Designing a minibinder against the Thermocrinis ruber DUF541 protein

A phenylalanine on a helix is the landmark of this site on the DUF541 domain-containing protein from Thermocrinis ruber, and a strand edge runs nearby. All structures and binding effects here are predictions, and none is measured.

Target sequence: MRLLFLLLSLWALSFAQDNPIRVFVNLAQSTQIAPDIYILTLTISTEADKEIKALSLLGRVDRELSQLGLSYSGGNYWVDRKCFMEKNTQKCEGFRAQALYQFRLKDAKDQDLILQKLAQMEGISFSIHGTQWIVSENAQEAKRKELMFSLLDKATAFATEISKKLKRECQIESITYDGPLLYLPTYAEVKGISAPQPTKDLQTITVFMRLSLICK

Starting binder, 63 residues: MTIVEILKDIIENGKEPNEEEIIDDEGTSRQIYRVRSKGKLFIFIVYVDKDGRILHVEREDDN

This is the structural model for those sequences.
Amino acid sequence: MRLLFLLLSLWALSFAQDNPIRVFVNLAQSTQIAPDIYILTLTISTEADKEIKALSLLGRVDRELSQLGLSYSGGNYWVDRKCFMEKNTQKCEGFRAQALYQFRLKDAKDQDLILQKLAQMEGISFSIHGTQWIVSENAQEAKRKELMFSLLDKATAFATEISKKLKRECQIESITYDGPLLYLPTYAEVKGISAPQPTKDLQTITVFMRLSLICK
Amino acid sequence: MTIVEILKDIIENGKEPNEEEIIDDEGTSRQIYRVRSKGKLFIFIVYVDKDGRILHVEREDDN
């Protein structure tokens, strides 16, 4: 009885001496996503012989744009004296007030509405500072959740595969998610006869996973 | 019970944690999930940012 108990104890110690192995791997999952927001960035300028007049005209622009009922931010303005070189002399006459506006449009056709409104206003000028199709935060988050599930499937498959190769039972010990990372095309060509706008190209969205396995 | 199963339950079914604590100035939440399955208690620790995005999940070993 005592000898058998000692032999069983030694047997148990031999089996308990195997140390777990930890395996670390980085996984990623990507997919294509269509942009859903058109960003229009405008610089609007007014000029007058007095600073207050230039600012007053810019205030009218802001009221007219707000009446369109479109989502925008900005209206931050700055005022400079108008200066130019004439026969080696710097000459400054009048004031220029400028404001930067950024519109977030669900439909790019609303760009024409904005530009038509501005074209009807006297005493102002405008320039398109930039146009861009982007993916909204809501669309990114929805896709992030989808990619997180895809990554879980990959992690499960990897744990099964590595368990077979190591001849050990591997279980997921921890998961860390990173991202999303959004990749845009490096170049977009402006096309069209009316107001130019960028191509609505698909973008690549990627989610990353750091995986820790414990294999016993 | 596995990390994959608890993550799917949280994400798909909106499972709520048993305990939750803000752990830093960025608003990171440390959530504890206690799940009894087949007579055994499983404990998972989940870190979530201020916007509710899952950052990290780990299984706490039973002693």

The binder's first helix lies against target F149 and L152, while its fourth strand pairs with the target strand from E173 to Y177. Each trial changes one binder residue in the baseline, the best design so far.

Trial 1. With R to Y at position 53, the variant is predicted to perform worse than the baseline. In this binder loop, arginine forms a salt bridge with target E141, despite lying near the positive R144. Tyrosine packs on both but offers E141 only a hydrogen bond, and binder I54 loses its backbone hydrogen bond to R144. The charge pair probably outweighs the nearby repulsion.

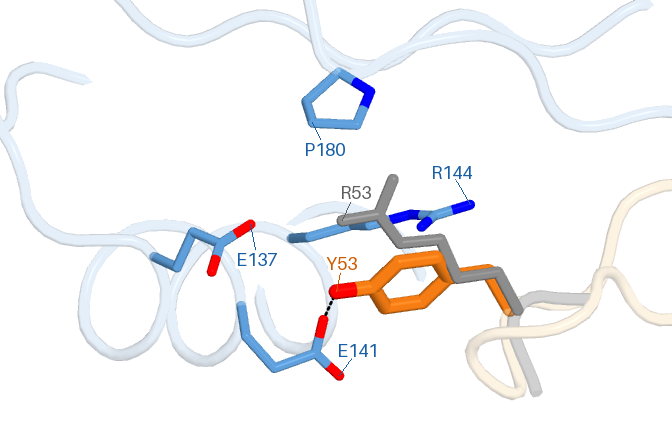
R to Y at position 53 near target E141 and R144, with the old side chain gray, the new one orange and target residues blue. These views use one predicted model apiece and draw its polar contacts as dashes; some don't hold up in repeat predictions, and the text doesn't count them.

Trial 2. The form with T to S at position 2 performs on a par with the baseline in the prediction. Neither residue, in the loop before the first helix, keeps contact with the target. Binder I3 picks up packing on target S174, with no evident benefit.

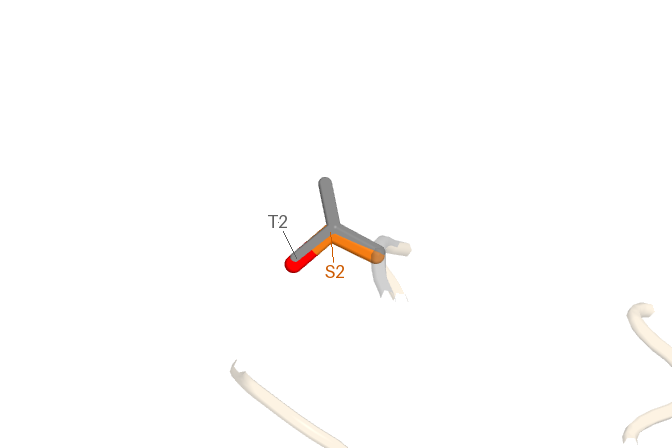
T to S at position 2, with no target residue close enough to draw.

Trial 3. Computed assessment places I to W at position 54 below the baseline. This loop residue keeps its backbone hydrogen bond to target R144. Tryptophan adds packing on target M148 and Y177, and binder K8 gains a salt bridge with target D153. These gains do not explain the decline, though the large ring may be awkward to accommodate.

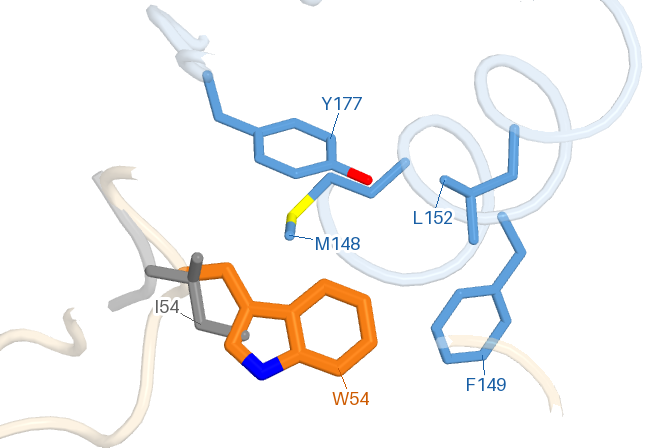
I to W at position 54, with target M148, F149, L152 and Y177.

Trial 4. With V to Q at position 57, the variant is predicted to do far worse than the baseline. Valine, in the fourth strand, packs on target I175 and hydrogen-bonds to it backbone to backbone. Glutamine yields no reliable binding pose, so its contacts are unknown. A longer, polar side chain plausibly cannot fit this nonpolar spot.

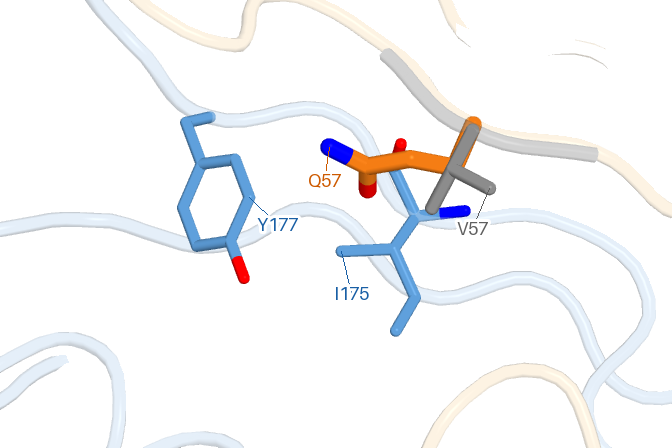
V to Q at position 57, with target I175 and Y177.

Trial 5. The form with E to L at position 58 is expected to perform worse than the baseline. Both side chains pack on target S174 from the fourth strand, so the contacts leave the result unexplained. Glutamate may simply suit a small polar neighbour better.

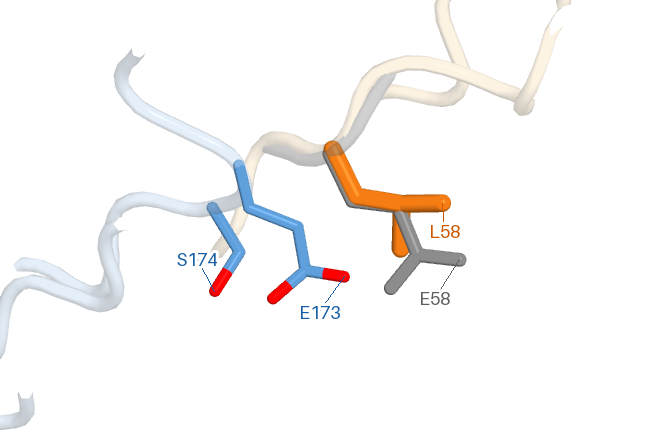
E to L at position 58, with target E173 and S174.

Trial 6. Prediction puts K to L at position 8 below the baseline. Both residues pack on target F149 from the first helix, and binder I3 gains contact with target S174. Lysine may be preferable because its carbon chain can cover the ring while its charge complements the nearby target D153, although the baseline shows no salt bridge there.

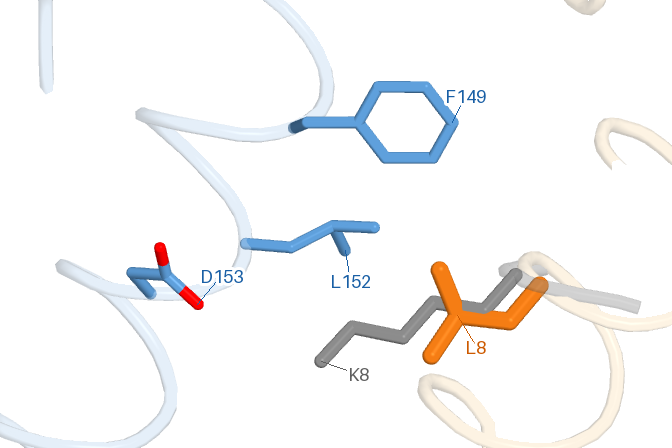
K to L at position 8, with target F149, L152 and D153.

Trial 7. With L to F at position 55, the variant is predicted to outperform the baseline, and the change is carried forward. This strand residue keeps its backbone pairing with target Y177. The only new contact, binder I3 on target S174, also appears in trials that bring no improvement. The cause is therefore unclear, but a large nonpolar ring may support the strand where it meets Y177.

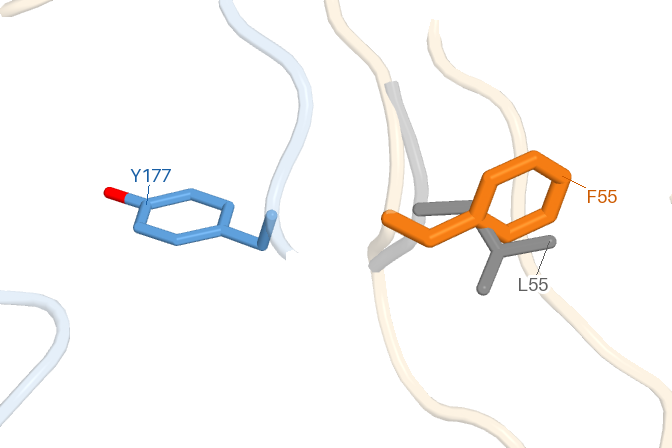
L to F at position 55, with target Y177.

Trial 8. The form with R to H at position 59 performs far worse than the baseline in the prediction. Arginine hydrogen-bonds to target Q171 and pairs with the backbone of E173. With histidine the binder shifts, and the residue bonds to the backbones of E173 and I175. Binder F55 and H56 lose their bonds to the target backbone, and new contacts from the binder helix to target M148, L152 and D153 do not compensate. Arginine's reach to Q171 may help keep the strands in register.

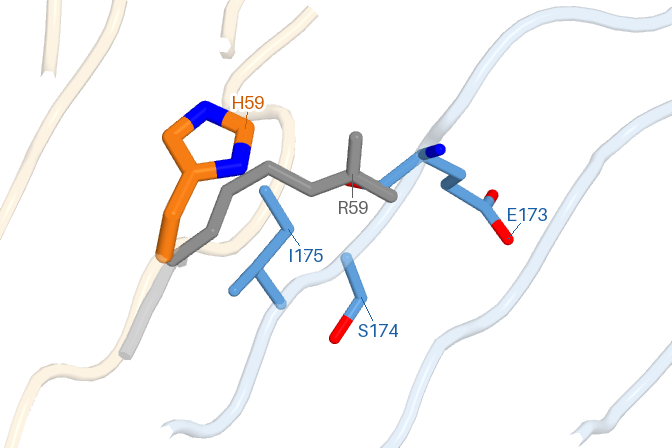
R to H at position 59, with the old binder laid onto the new pose beside target E173, S174 and I175.

Trial 9. Computed assessment ranks F to Q at position 55 below the baseline. The backbone pairing with target Y177 survives, so the contacts show no cause. A flexible, polar side chain may support this end of the strand less well than phenylalanine.

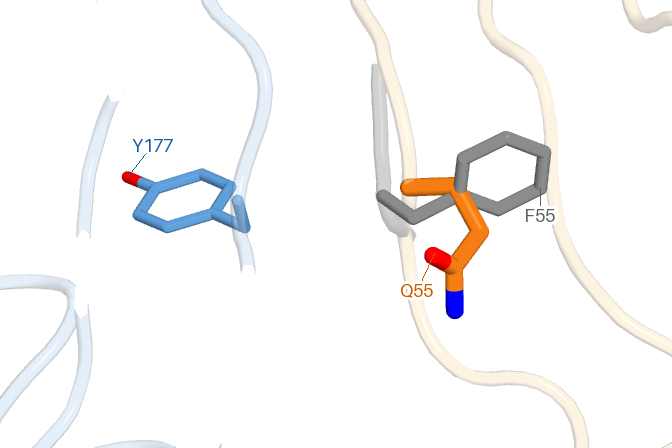
F to Q at position 55, with target Y177.

Trial 10. With D to E at position 61, the variant is predicted to match the baseline, which stays unchanged. Aspartate in the binder's closing loop sits near the like-charged target E173. Glutamate avoids that approach and just grazes target R22, suggesting that the repulsion costs little.

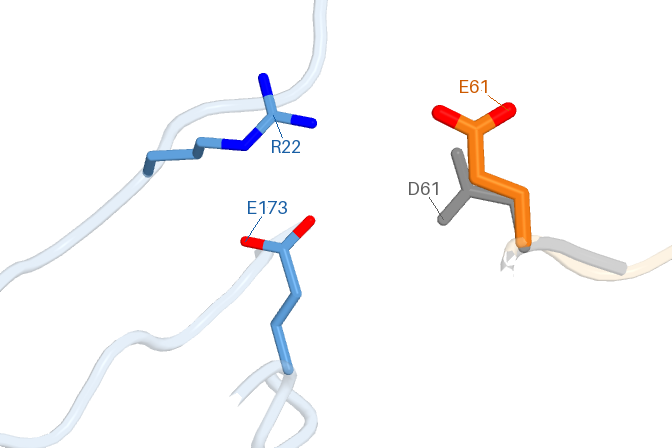
D to E at position 61, with target R22 and E173.

Trial 11. The form with I to Y at position 11 is expected to perform about as well as the baseline and is not kept. Isoleucine in the first helix packs on target F149. Tyrosine also reaches K145 and M148, but binder E12 loses its contact with F149. The gain and loss may cancel.

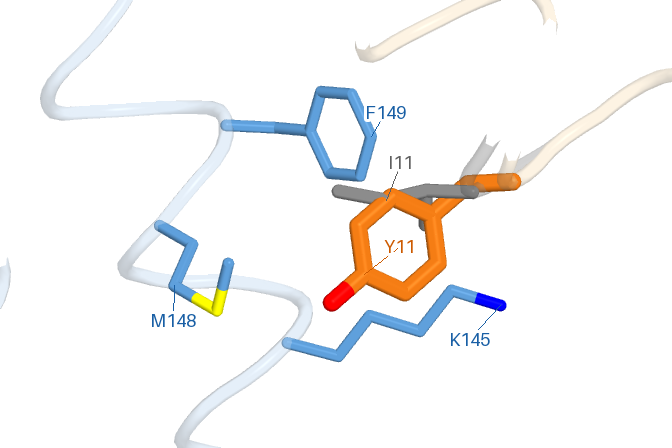
I to Y at position 11, with target K145, M148 and F149.

Trial 12. Prediction places R to G at position 53 below the baseline. Glycine gives up the salt bridge to target E141 and the packing on E141 and R144, leaving only a faint touch on R144. As with tyrosine, the missing charge pair is a likely cause.

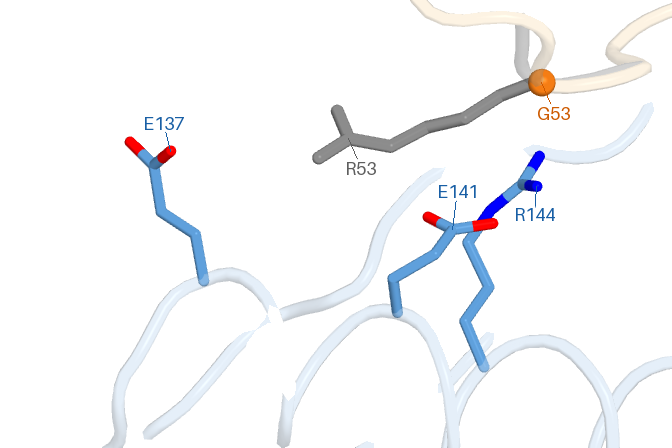
R to G at position 53, with target E137, E141 and R144.

Trial 13. With F to H at position 55, the variant is predicted to fall short of the baseline. The backbone bond to target Y177 again persists. Histidine is aromatic but smaller and more polar, so together with glutamine it suggests that nonpolar bulk matters more than simply having a ring.

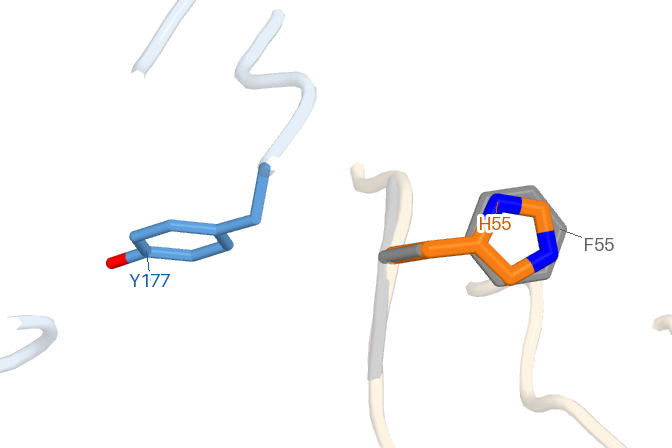
F to H at position 55, with target Y177.

Trial 14. The form with V to A at position 57 performs better than the baseline in the prediction and is carried forward with F55. Backbone pairing with target I175 remains, while the binder helix rearranges its contacts. Binder L7 now packs on I175, and K8 packs on target L152 and forms a salt bridge with D153. Binder I3 lets go of target E173 and I175. A smaller side chain may give the helix room to settle, which also fits glutamine's poor showing here.

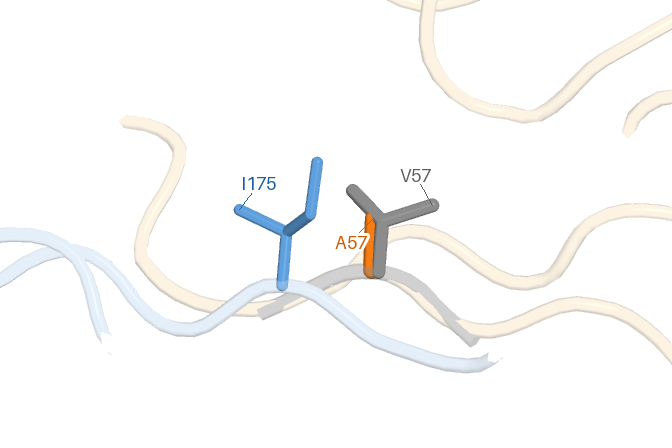
V to A at position 57, with target I175.

Trial 15. Computed assessment puts H to N at position 56 below the baseline. Both strand residues hydrogen-bond to target T176 and the backbone of I175, so the contacts do not account for the difference. The rigid ring may hold those bonds in better geometry.

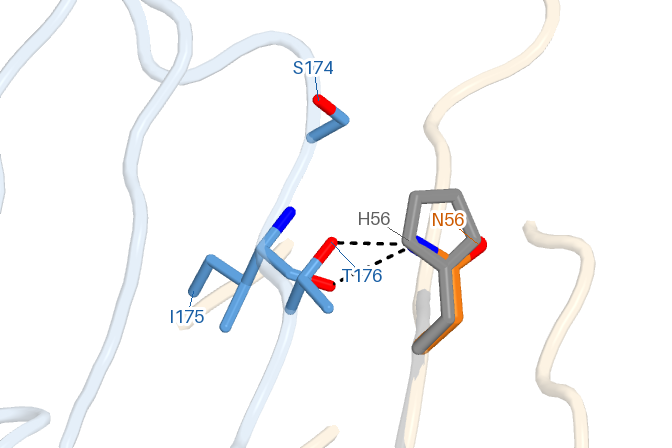
H to N at position 56, with target S174, I175 and T176.

Trial 16. With D to H at position 61, the variant is predicted to be level with the baseline and is not adopted. Histidine removes the like-charge approach to target E173 but makes no lasting contact. As with glutamate, relieving that repulsion seems to matter little.

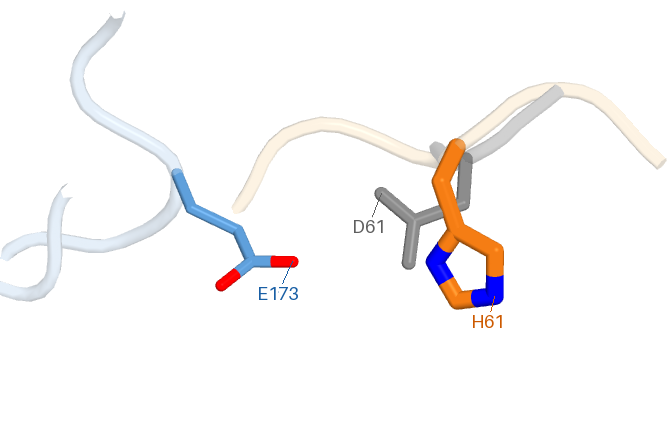
D to H at position 61, with target E173.

The best design comes from trial 14 and combines L to F at position 55 with V to A at position 57. It is predicted to perform far better than the starting binder, with a confidently modelled interface.

Final sequence: MTIVEILKDIIENGKEPNEEEIIDDEGTSRQIYRVRSKGKLFIFIVYVDKDGRIFHAEREDDN

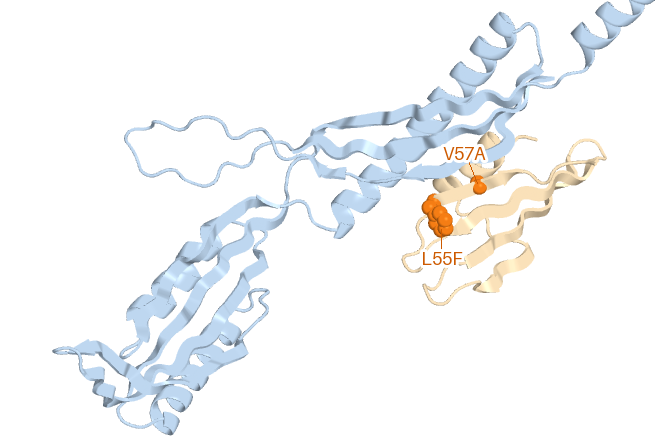
The final complex, with the target pale blue, the binder pale orange and the side chains that differ from the start as orange spheres.

Against this target, the predictions favor a binder strand paired through positions 55, 57 and 59 with the backbones of target Y177, I175 and E173. They prefer a large nonpolar ring at 55, histidine at 56, a very small side chain at 57, glutamate over leucine at 58, and arginine at 59 to reach target Q171. Beside the strand, binder I3, V4, L7 and I11 cover the nonpolar surface of target M148, F149, L152, I172 and I175. Positive side chains at binder positions 8 and 53 meet target D153 and E141.

The predictions argue most strongly against glutamine at 57 and histidine at 59. They also disfavor polar residues at 55, tryptophan at 54 and loss of the charge at 8 or 53. The substitutions tried at 2, 11 and 61 make little predicted difference.